# Designing a nanobody against Sphingomonas thymidylate synthase

The target is thymidylate synthase from an unclassified Sphingomonas, and the sequence used may represent one domain of it. The binding site is mostly helical, with neighbouring strand and loop segments, and mixes hydrophobic with charged side chains.

Target sequence: MLIHRQGEWLSAVIGSQSVMMSTETGNYLSLSRIGSRIWELIAQPISLSALCDRLMQDFDVHPDLCRTEVEAFLQALVKHQAVSLSSAAG

Starting nanobody sequence: QVQLQESGGGLVQPGGSLRLSCAASGRTDGGYVISWFRQAPGKEREFVATALKIIDSTFYADSVQGRFTVSRDNAKNTVYLQMNSLKPEDTAVYYCAIRGLNSRSNVYDYWGQGTQVTVSS

Predicted complex (target, then binder):
Amino acid sequence: MLIHRQGEWLSAVIGSQSVMMSTETGNYLSLSRIGSRIWELIAQPISLSALCDRLMQDFDVHPDLCRTEVEAFLQALVKHQAVSLSSAAG
Amino acid sequence: QVQLQESGGGLVQPGGSLRLSCAASGRTDGGYVISWFRQAPGKEREFVATALKIIDSTFYADSVQGRFTVSRDNAKNTVYLQMNSLKPEDTAVYYCAIRGLNSRSNVYDYWGQGTQVTVSS
Repeated sequence: MLIHRQGEWLSAVIGSQSVMMSTETGNYLSLSRIGSRIWELIAQPISLSALCDRLMQDFDVHPDLCRTEVEAFLQALVKHQAVSLSSAAG
Repeated sequence: QVQLQESGGGLVQPGGSLRLSCAASGRTDGGYVISWFRQAPGKEREFVATALKIIDSTFYADSVQGRFTVSRDNAKNTVYLQMNSLKPEDTAVYYCAIRGLNSRSNVYDYWGQGTQVTVSS
């Protein structure tokens, strides 16, 4: 599975949160610190396993929690048309 | 190894509010994600909301966005669903469910018994 950014999004810091806004729809996504890092790491297409490996290097998180939560986070981004998922060719 | 107990359901008038609780016991470390689902009579179970623990983000189904708020109390190992501006369409059995490493993909391994929410005049 390969993760792609989709659409045009701007981000800004509002208080203690990062916010993404679609320039096409005006919809908002509020991002935590780790959520913001995920967004950065998918600037270029990346696999789920590679993304999780990078997050475990950057944060002291349990591998089980990383994969499960990252999948849920990505599904939310797909719903908001910020991410698309494709069958990985490797 | 994880046990889930929902509470807080009941009968409420349209426009009213309810707060559901899901208490989780047992092993709650690692890759567990606790989410709220609901099932109306004659319909398939549908996702309602989730609060991610580590990523610290919340997500909602379109039908409840802006009206429901999900939150966590990690010290009590409990997830809450605050339901405001309730509509008859929100009538359903509400379940909390958990997935983790024991799941082979996005399958929720463990479900609570459910709590009935009825929104009626």

Residues are numbered sequentially along each chain, not by an antibody numbering scheme. All structures and binding effects described here come from computation, not laboratory measurement.

At the start, the binder's CDR2 loop makes most of the contacts. Its L52, I54, I55 and F59 lie against hydrophobic target residues including I34, V61, L65 and F73, while its backbone hydrogen bonds to target S32 and E69. Binder V33 in CDR1 rests on target T68 and E69, and L101 in CDR3 on target D64. Each trial mutates the working design, meaning the best binder so far, and is compared with it.

## Trial 1: S105→P

The predicted annotation for S105→P is affinity-neutral. In CDR3, serine only grazes target E71, and proline grazes E71 and Q75. Proline restricts the backbone, but such light contact probably offers little to gain. The starting sequence remains the working design.

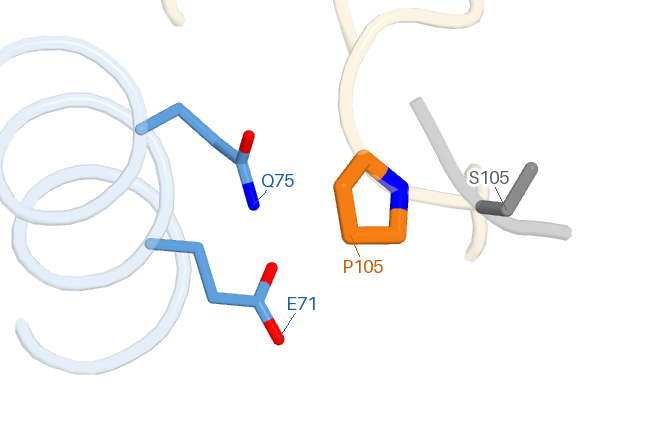
S105→P near target E71 and Q75, with the old binder laid onto the new pose; close-ups show the old side chain in gray, the new in orange and target residues in blue. Only one of the repeated predictions is pictured each time, with dashes for its possible hydrogen bonds; the text follows the consensus of the predictions, so the two can differ.

## Trial 2: G31→R/V33→I/L101→R

If we introduce G31→R/V33→I/L101→R, we can expect looser binding. Beforehand, binder G31 brushes target D64, L65 and T68, V33 sits on T68 and E69, and L101 meets D64. The variant has no reliable pose. Arginine might seem suited to this acidic surface, but all three replacements add bulk and may crowd it. The set is dropped.

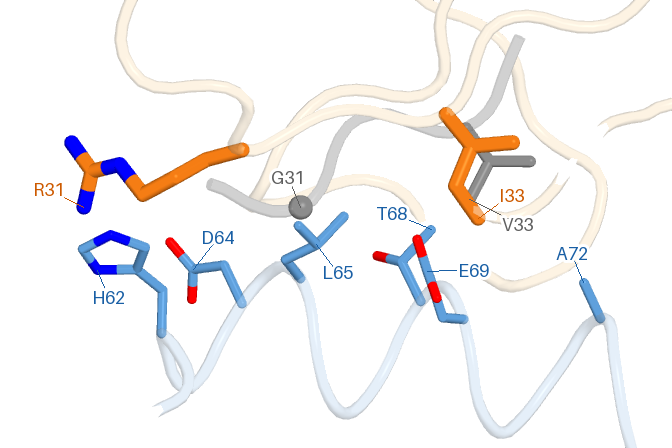
V33→I and G31→R with target H62, D64, L65, T68, E69 and A72.

## Trial 3: I54→F/S105→P

Evaluated by prediction, I54→F/S105→P binds more strongly than the working design. Isoleucine in CDR2 lies against target V61, L65 and E69. Phenylalanine keeps V61, L65 and the backbone hydrogen bond to E69, and reaches target I34, L55, F59 and C66. Binder P105 makes no lasting contact here and was neutral alone, so the gain probably comes from the ring filling a hydrophobic pocket. Both mutations are carried forward.

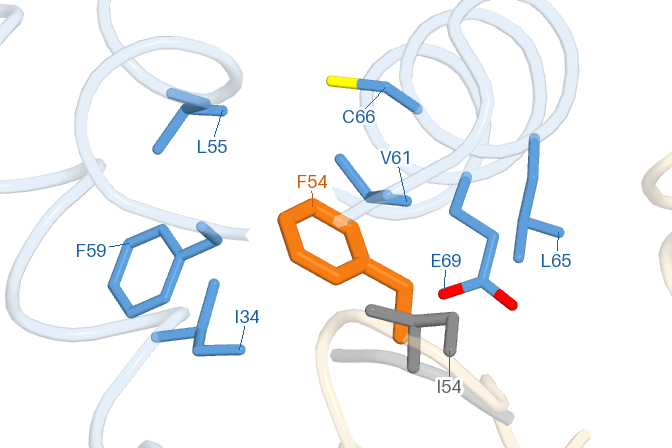
I54→F among target I34, L55, F59, V61, L65, C66 and E69.

## Trial 4: G30→T/F54→M/I55→R

What G30→T/F54→M/I55→R does to predicted binding is reduce it sharply. No dependable pose emerges. Binder G30 had only skimmed target L65, but F54 filled the pocket and I55 lay against target I38, E69, V70 and F73. Losing the ring and putting a charge into largely hydrophobic surroundings are both plausible causes. None of the mutations is kept.

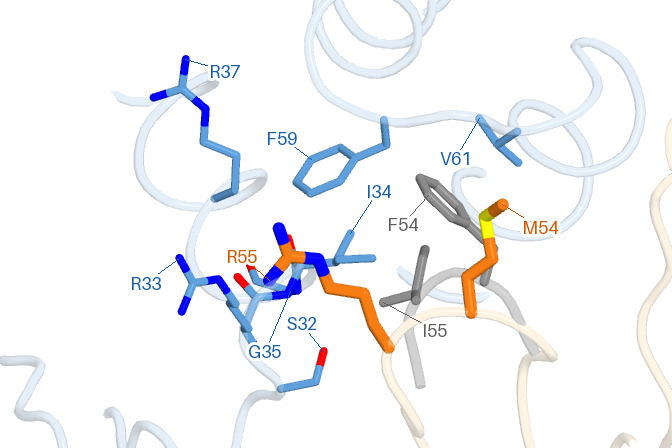
F54→M and I55→R, laid onto the earlier design's pose, with target S32, R33, I34, G35, R37, F59 and V61.

## Trial 5: F59→M

The F59→M variant is predicted to bind about as well as the working design. The binder's phenylalanine covers target F73 and A76, whereas methionine retains only A76. An aromatic ring appears dispensable at this CDR2 position, at least when another hydrophobic group replaces it. The binder keeps F59.

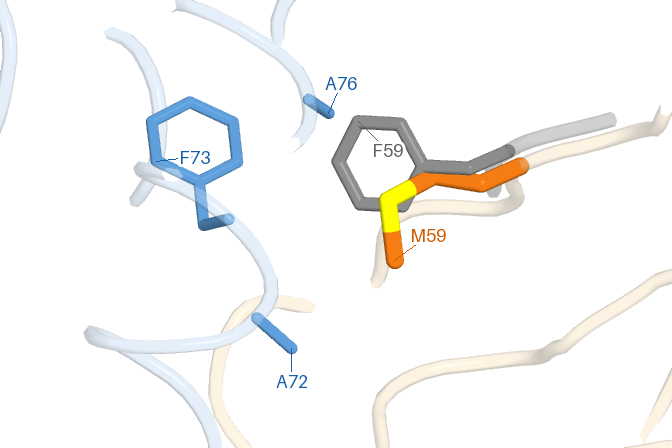
F59→M beside target A72, F73 and A76.

## Trial 6: D29→S/V33→E/K53→W

The computed annotation for D29→S/V33→E/K53→W is strongly affinity-reducing. Binder position 29 loses a faint contact with target H62, and W53 preserves the lysine's backbone hydrogen bond to target E69. Glutamate at 33 gives up valine's packing on target T68 and E69 and only grazes A72. Placing an acid near E69 is a likely liability, although it is not tested alone. The working design is unchanged.

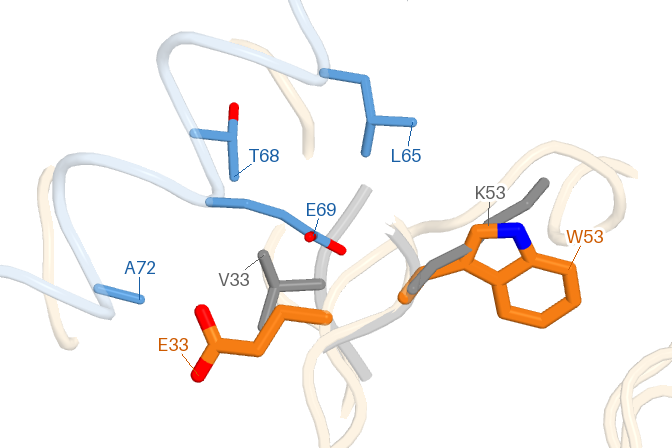
K53→W and V33→E with target L65, T68, E69 and A72.

## Trial 7: K53→L/I55→V/R99→D

With K53→L/I55→V/R99→D introduced, the model shows looser binding. Binder positions 53 and 55 keep their backbone hydrogen bonds, but the shorter valine no longer reaches target V70. In CDR3, aspartate loses R99's salt bridge to target E71 and its hydrogen bond to the T68 backbone, and binder L101 leaves target D64. Both the charge reversal and the thinner packing could contribute. The set is discarded.

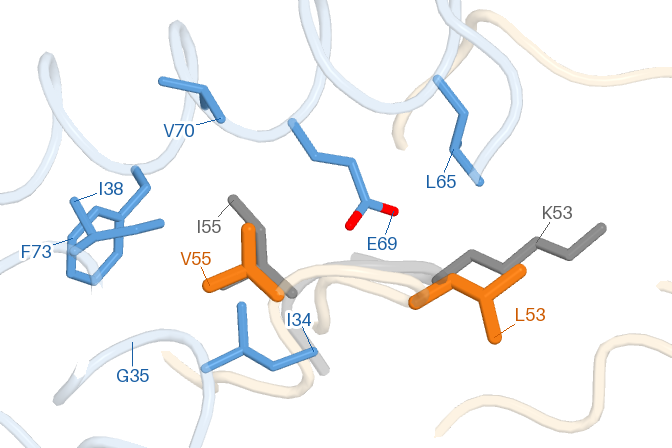
I55→V and K53→L with target I34, G35, I38, L65, E69, V70 and F73.

## Trial 8: S57→Q

On evaluation, S57→Q is predicted to bind far more strongly than the working design. Serine in CDR2 hydrogen bonds only to target S32. Glutamine keeps that bond, adds hydrogen bonds to the backbone of target S30 and S32, and lies against L31 and F73. Binder L101 also gains contact with target R67. The longer side chain seems to deliver its amide to the target's strand edge while packing along the way. Q57 joins the working design.

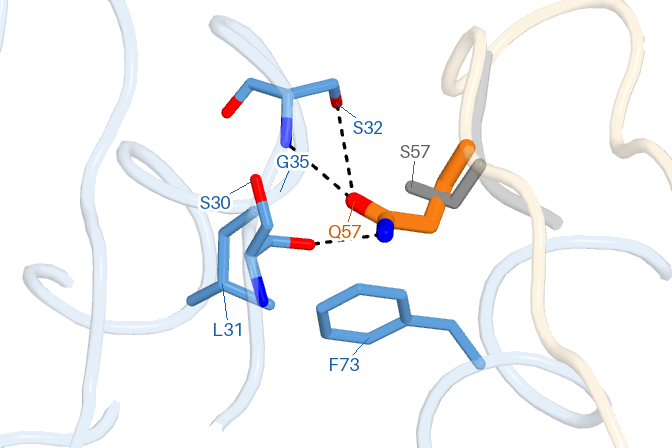
S57→Q with target S30, L31, S32, G35 and F73.

## Trial 9: D29→S

What D29→S does to modelled binding is essentially nothing. Neither residue holds a contact with the target from this CDR1 position. The result suggests that the loss in trial 6 came from the other mutations. The binder keeps D29.

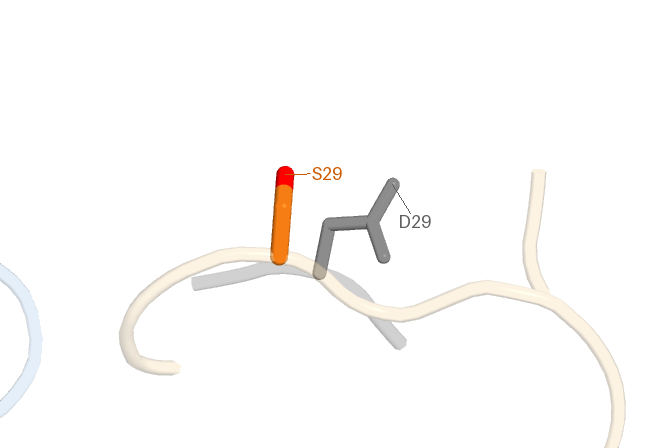
D29→S, with no target residue close enough to be drawn.

## Trial 10: Y32→M/F54→M/Q57→I

The Y32→M/F54→M/Q57→I variant is expected to bind much less avidly than the working design. Binder position 32 remains only lightly engaged. M54 loses target F59 and L65, and I57 retains target F73 but cannot form glutamine's hydrogen bonds. Binder I55 also loses target I34. New contacts appear, from binder L52 to target A72 and from binder Y60 and D62 to target K79, but apparently cannot compensate. These mutations are not adopted.

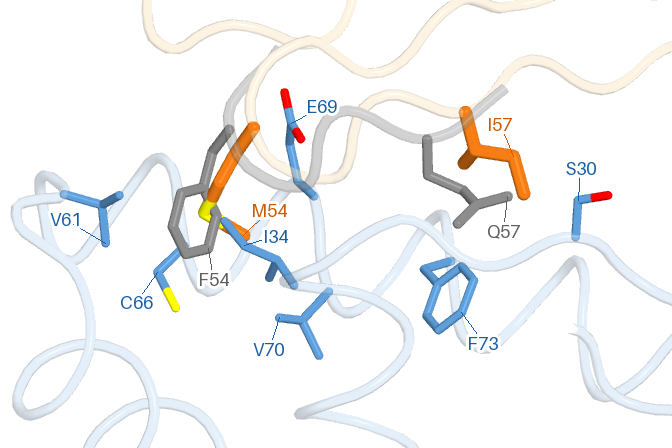
F54→M and Q57→I with target S30, I34, V61, C66, E69, V70 and F73.

## Trial 11: L52→Y/I55→Y

The modelled annotation for L52→Y/I55→Y is strongly affinity-reducing. Binder L52 had rested on target E69 and F73, and I55 among I34, I38, E69, V70 and F73. With two tyrosines, the model finds no convincing pose. These closely packed positions may lack room for a pair of large rings, so the aliphatic residues stay.

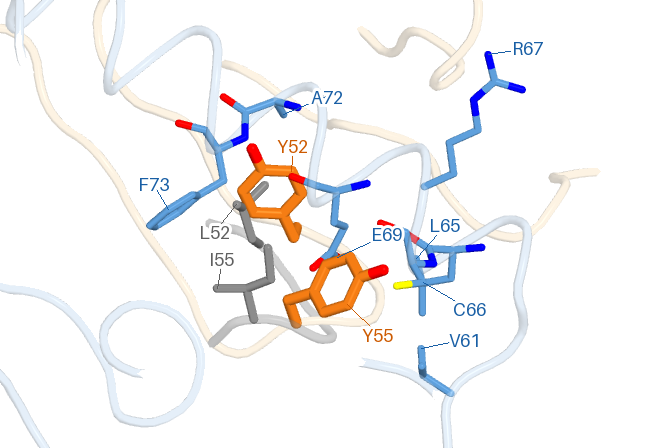
I55→Y and L52→Y, laid onto the earlier design's pose, with target V61, L65, C66, R67, E69, A72 and F73.

## Trial 12: D29→S/I34→M/N106→G

If we introduce D29→S/I34→M/N106→G, the prediction is tighter binding. Binder positions 29 and 34 have no stable target contact before or after, and glycine removes a slight touch on target Q75. Elsewhere, binder R99 settles against target T68, though close to the like-charged R67, and L101 trades packing on R67 for a backbone hydrogen bond to it. The mutated residues' own contacts do not explain the gain, which may reflect a shift in CDR3. All three are carried forward.

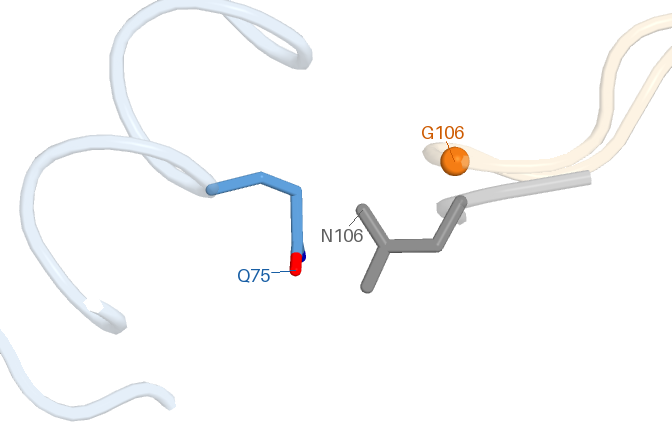
N106→G near target Q75.

## Trial 13: F54→L

Evaluated in the model, F54→L binds far more weakly than the working design. Leucine keeps target V61, L65 and C66 and packs against E69, but falls short of target I34 and F59. Binder G31 loses a backbone hydrogen bond to target T68, while L52 gains A72. This single mutation suggests that hydrophobicity is not enough: the pocket favors phenylalanine's size and shape. F54 stays.

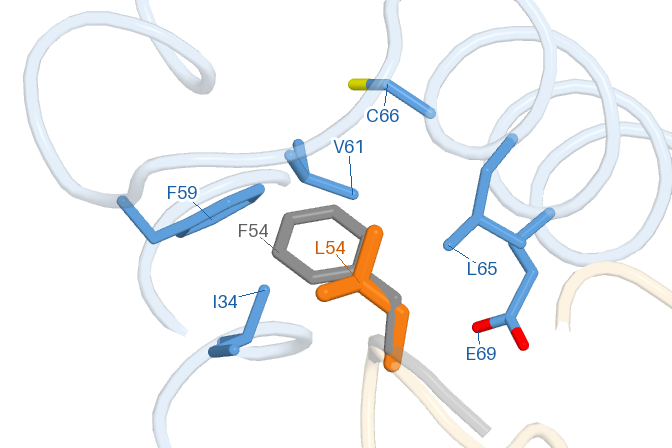
F54→L among target I34, F59, V61, L65, C66 and E69.

## Trial 14: R104→S

R104→S does essentially nothing to predicted binding. Neither side chain engages the target from this CDR3 position, and a new backbone hydrogen bond from binder G106 to target Q75 brings no clear benefit. The working design retains R104.

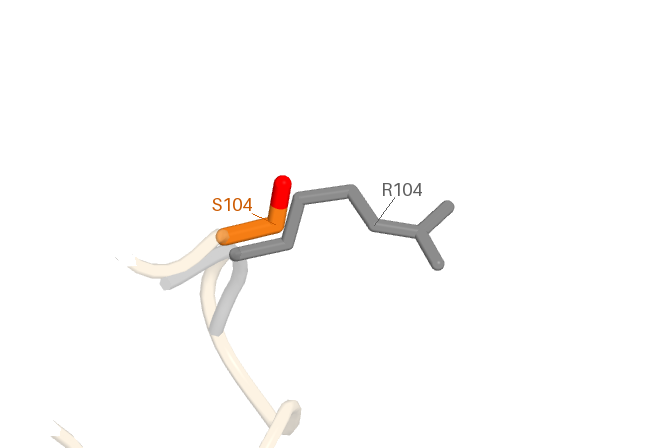
R104→S, with no target residue near enough to be shown.

## Trial 15: G100→L

The G100→L variant is expected to bind about as well as the working design. Glycine has no lasting contact, and leucine just brushes target T68. Binder L101 loses its hydrogen bond to target R67, and P105 its packing on E71, suggesting that these CDR3 contacts have some latitude. G100 is retained.

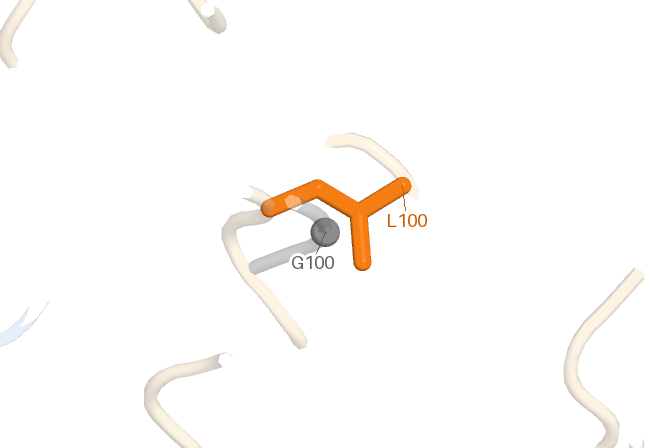
G100→L, with no target residue within drawing range.

## Trial 16: Q57→S/P105→G

The predicted annotation for Q57→S/P105→G is strongly affinity-reducing. Serine keeps a hydrogen bond to target S32 but gives up glutamine's packing and its bonds to the target backbone. Glycine loses proline's contacts with target E71 and Q75, and binder L101 loses its bond to R67. Because this reverses trial 8, position 57 probably accounts for much of the decline. Neither mutation is kept.

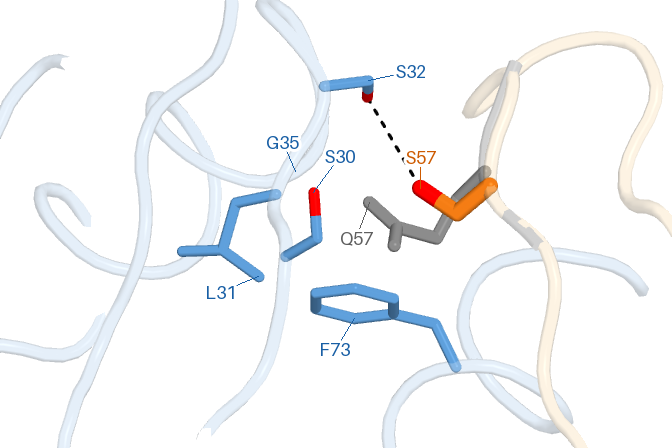
Q57→S with target S30, L31, S32, G35 and F73.

## Trial 17: Y32→N/L52→W

If we introduce Y32→N/L52→W, we can expect much looser binding. Where binder Y32 skimmed target T68, asparagine lies against L65 and E69. Tryptophan extends leucine's contacts to target A72 and A76 and hydrogen bonds to the E69 backbone. However, binder G31 loses its bond to target T68, and L101 leaves D64. The larger residue may disturb the neighbouring loops, though the contacts do not clearly explain so large a decline. The pair is dropped.

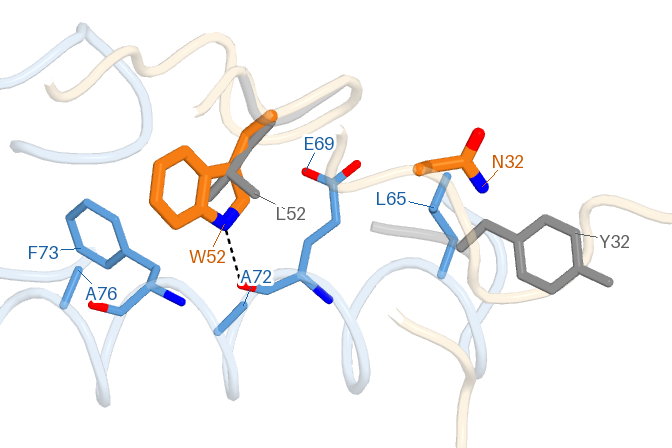
L52→W and Y32→N with target L65, E69, A72, F73 and A76.

## Trial 18: V33→I/L52→A/F54→L

On evaluation, V33→I/L52→A/F54→L is predicted to bind far more weakly than the working design. It yields no trustworthy pose. Binder V33 had covered target T68, E69 and A72, L52 had met E69 and F73, and F54 had occupied the pocket. F54→L is very costly by itself, so the effect of the other two remains uncertain. The working design stands.

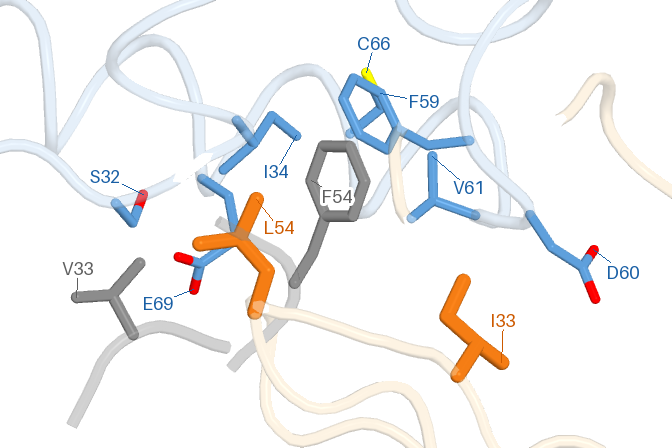
F54→L and V33→I with target S32, I34, F59, D60, V61, C66 and E69.

## Trial 19: S29→E/G31→V/P105→G

What S29→E/G31→V/P105→G does to computed binding is reduce it. Binder position 29 stays out of contact, V31 loses glycine's backbone hydrogen bond to target T68, and G105 only grazes target E71 where proline packed on E71 and Q75. Binder Y32 gains packing on target L65 and T68, but L52 loses E69 and L101 its bond to R67. Altered backbone preferences in both loops may be responsible. The set is not adopted.

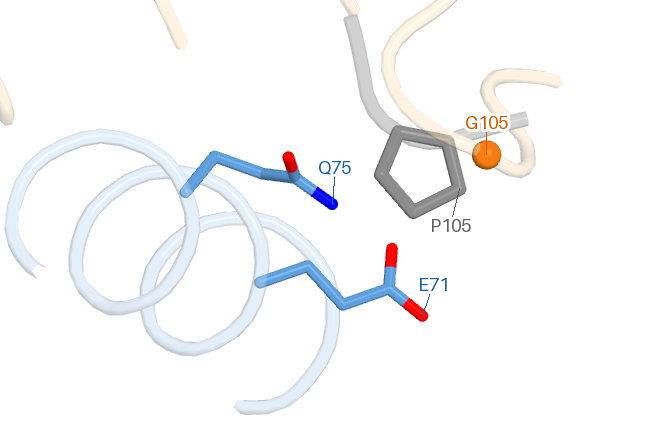
P105→G near target E71 and Q75.

## The final design and what the target wants

The best design is the one from trial 12, carrying D29→S/I34→M/I54→F/S57→Q/S105→P/N106→G. It has a confidently modelled interface and is predicted to bind far better than the starting nanobody.

Final sequence: QVQLQESGGGLVQPGGSLRLSCAASGRTSGGYVMSWFRQAPGKEREFVATALKFIDQTFYADSVQGRFTVSRDNAKNTVYLQMNSLKPEDTAVYYCAIRGLNSRPGVYDYWGQGTQVTVSS

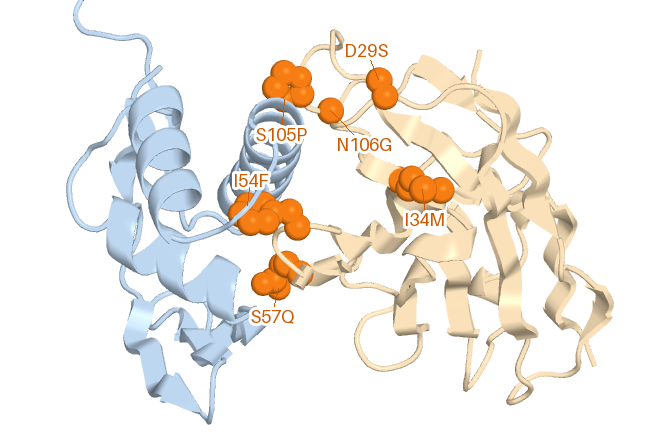
The final complex, with the target in pale blue, the binder in pale orange and side chains that differ from the start as orange spheres.

The predictions favor an interface built on CDR2. The clearest preferences are phenylalanine at binder position 54, filling the pocket of target I34, F59, V61, L65 and C66, and glutamine at 57, hydrogen bonding to target S30 and S32. Between them, binder I55 packs among target I34, I38, V70 and F73, and the loop's backbone bonds to S32 and E69. Binder L52 and F59 add hydrophobic cover over target F73, with methionine tolerated at 59.

Around this core, the predictions favor keeping binder G31 and a small hydrophobic V33 against target T68, and a positive R99 opposite target E71, although this evidence comes only from combined mutations. Binder positions 29, 100 and 104 tolerate the single changes tried.

The predictions disfavor aliphatic residues at binder position 54 and the loss of the amide at 57. Variants with large rings at 52 or 55, a charge at 55, or an acid at 33 or 99 also fare poorly, though always alongside other mutations. Extra contacts seem to help little when they come at the expense of this core.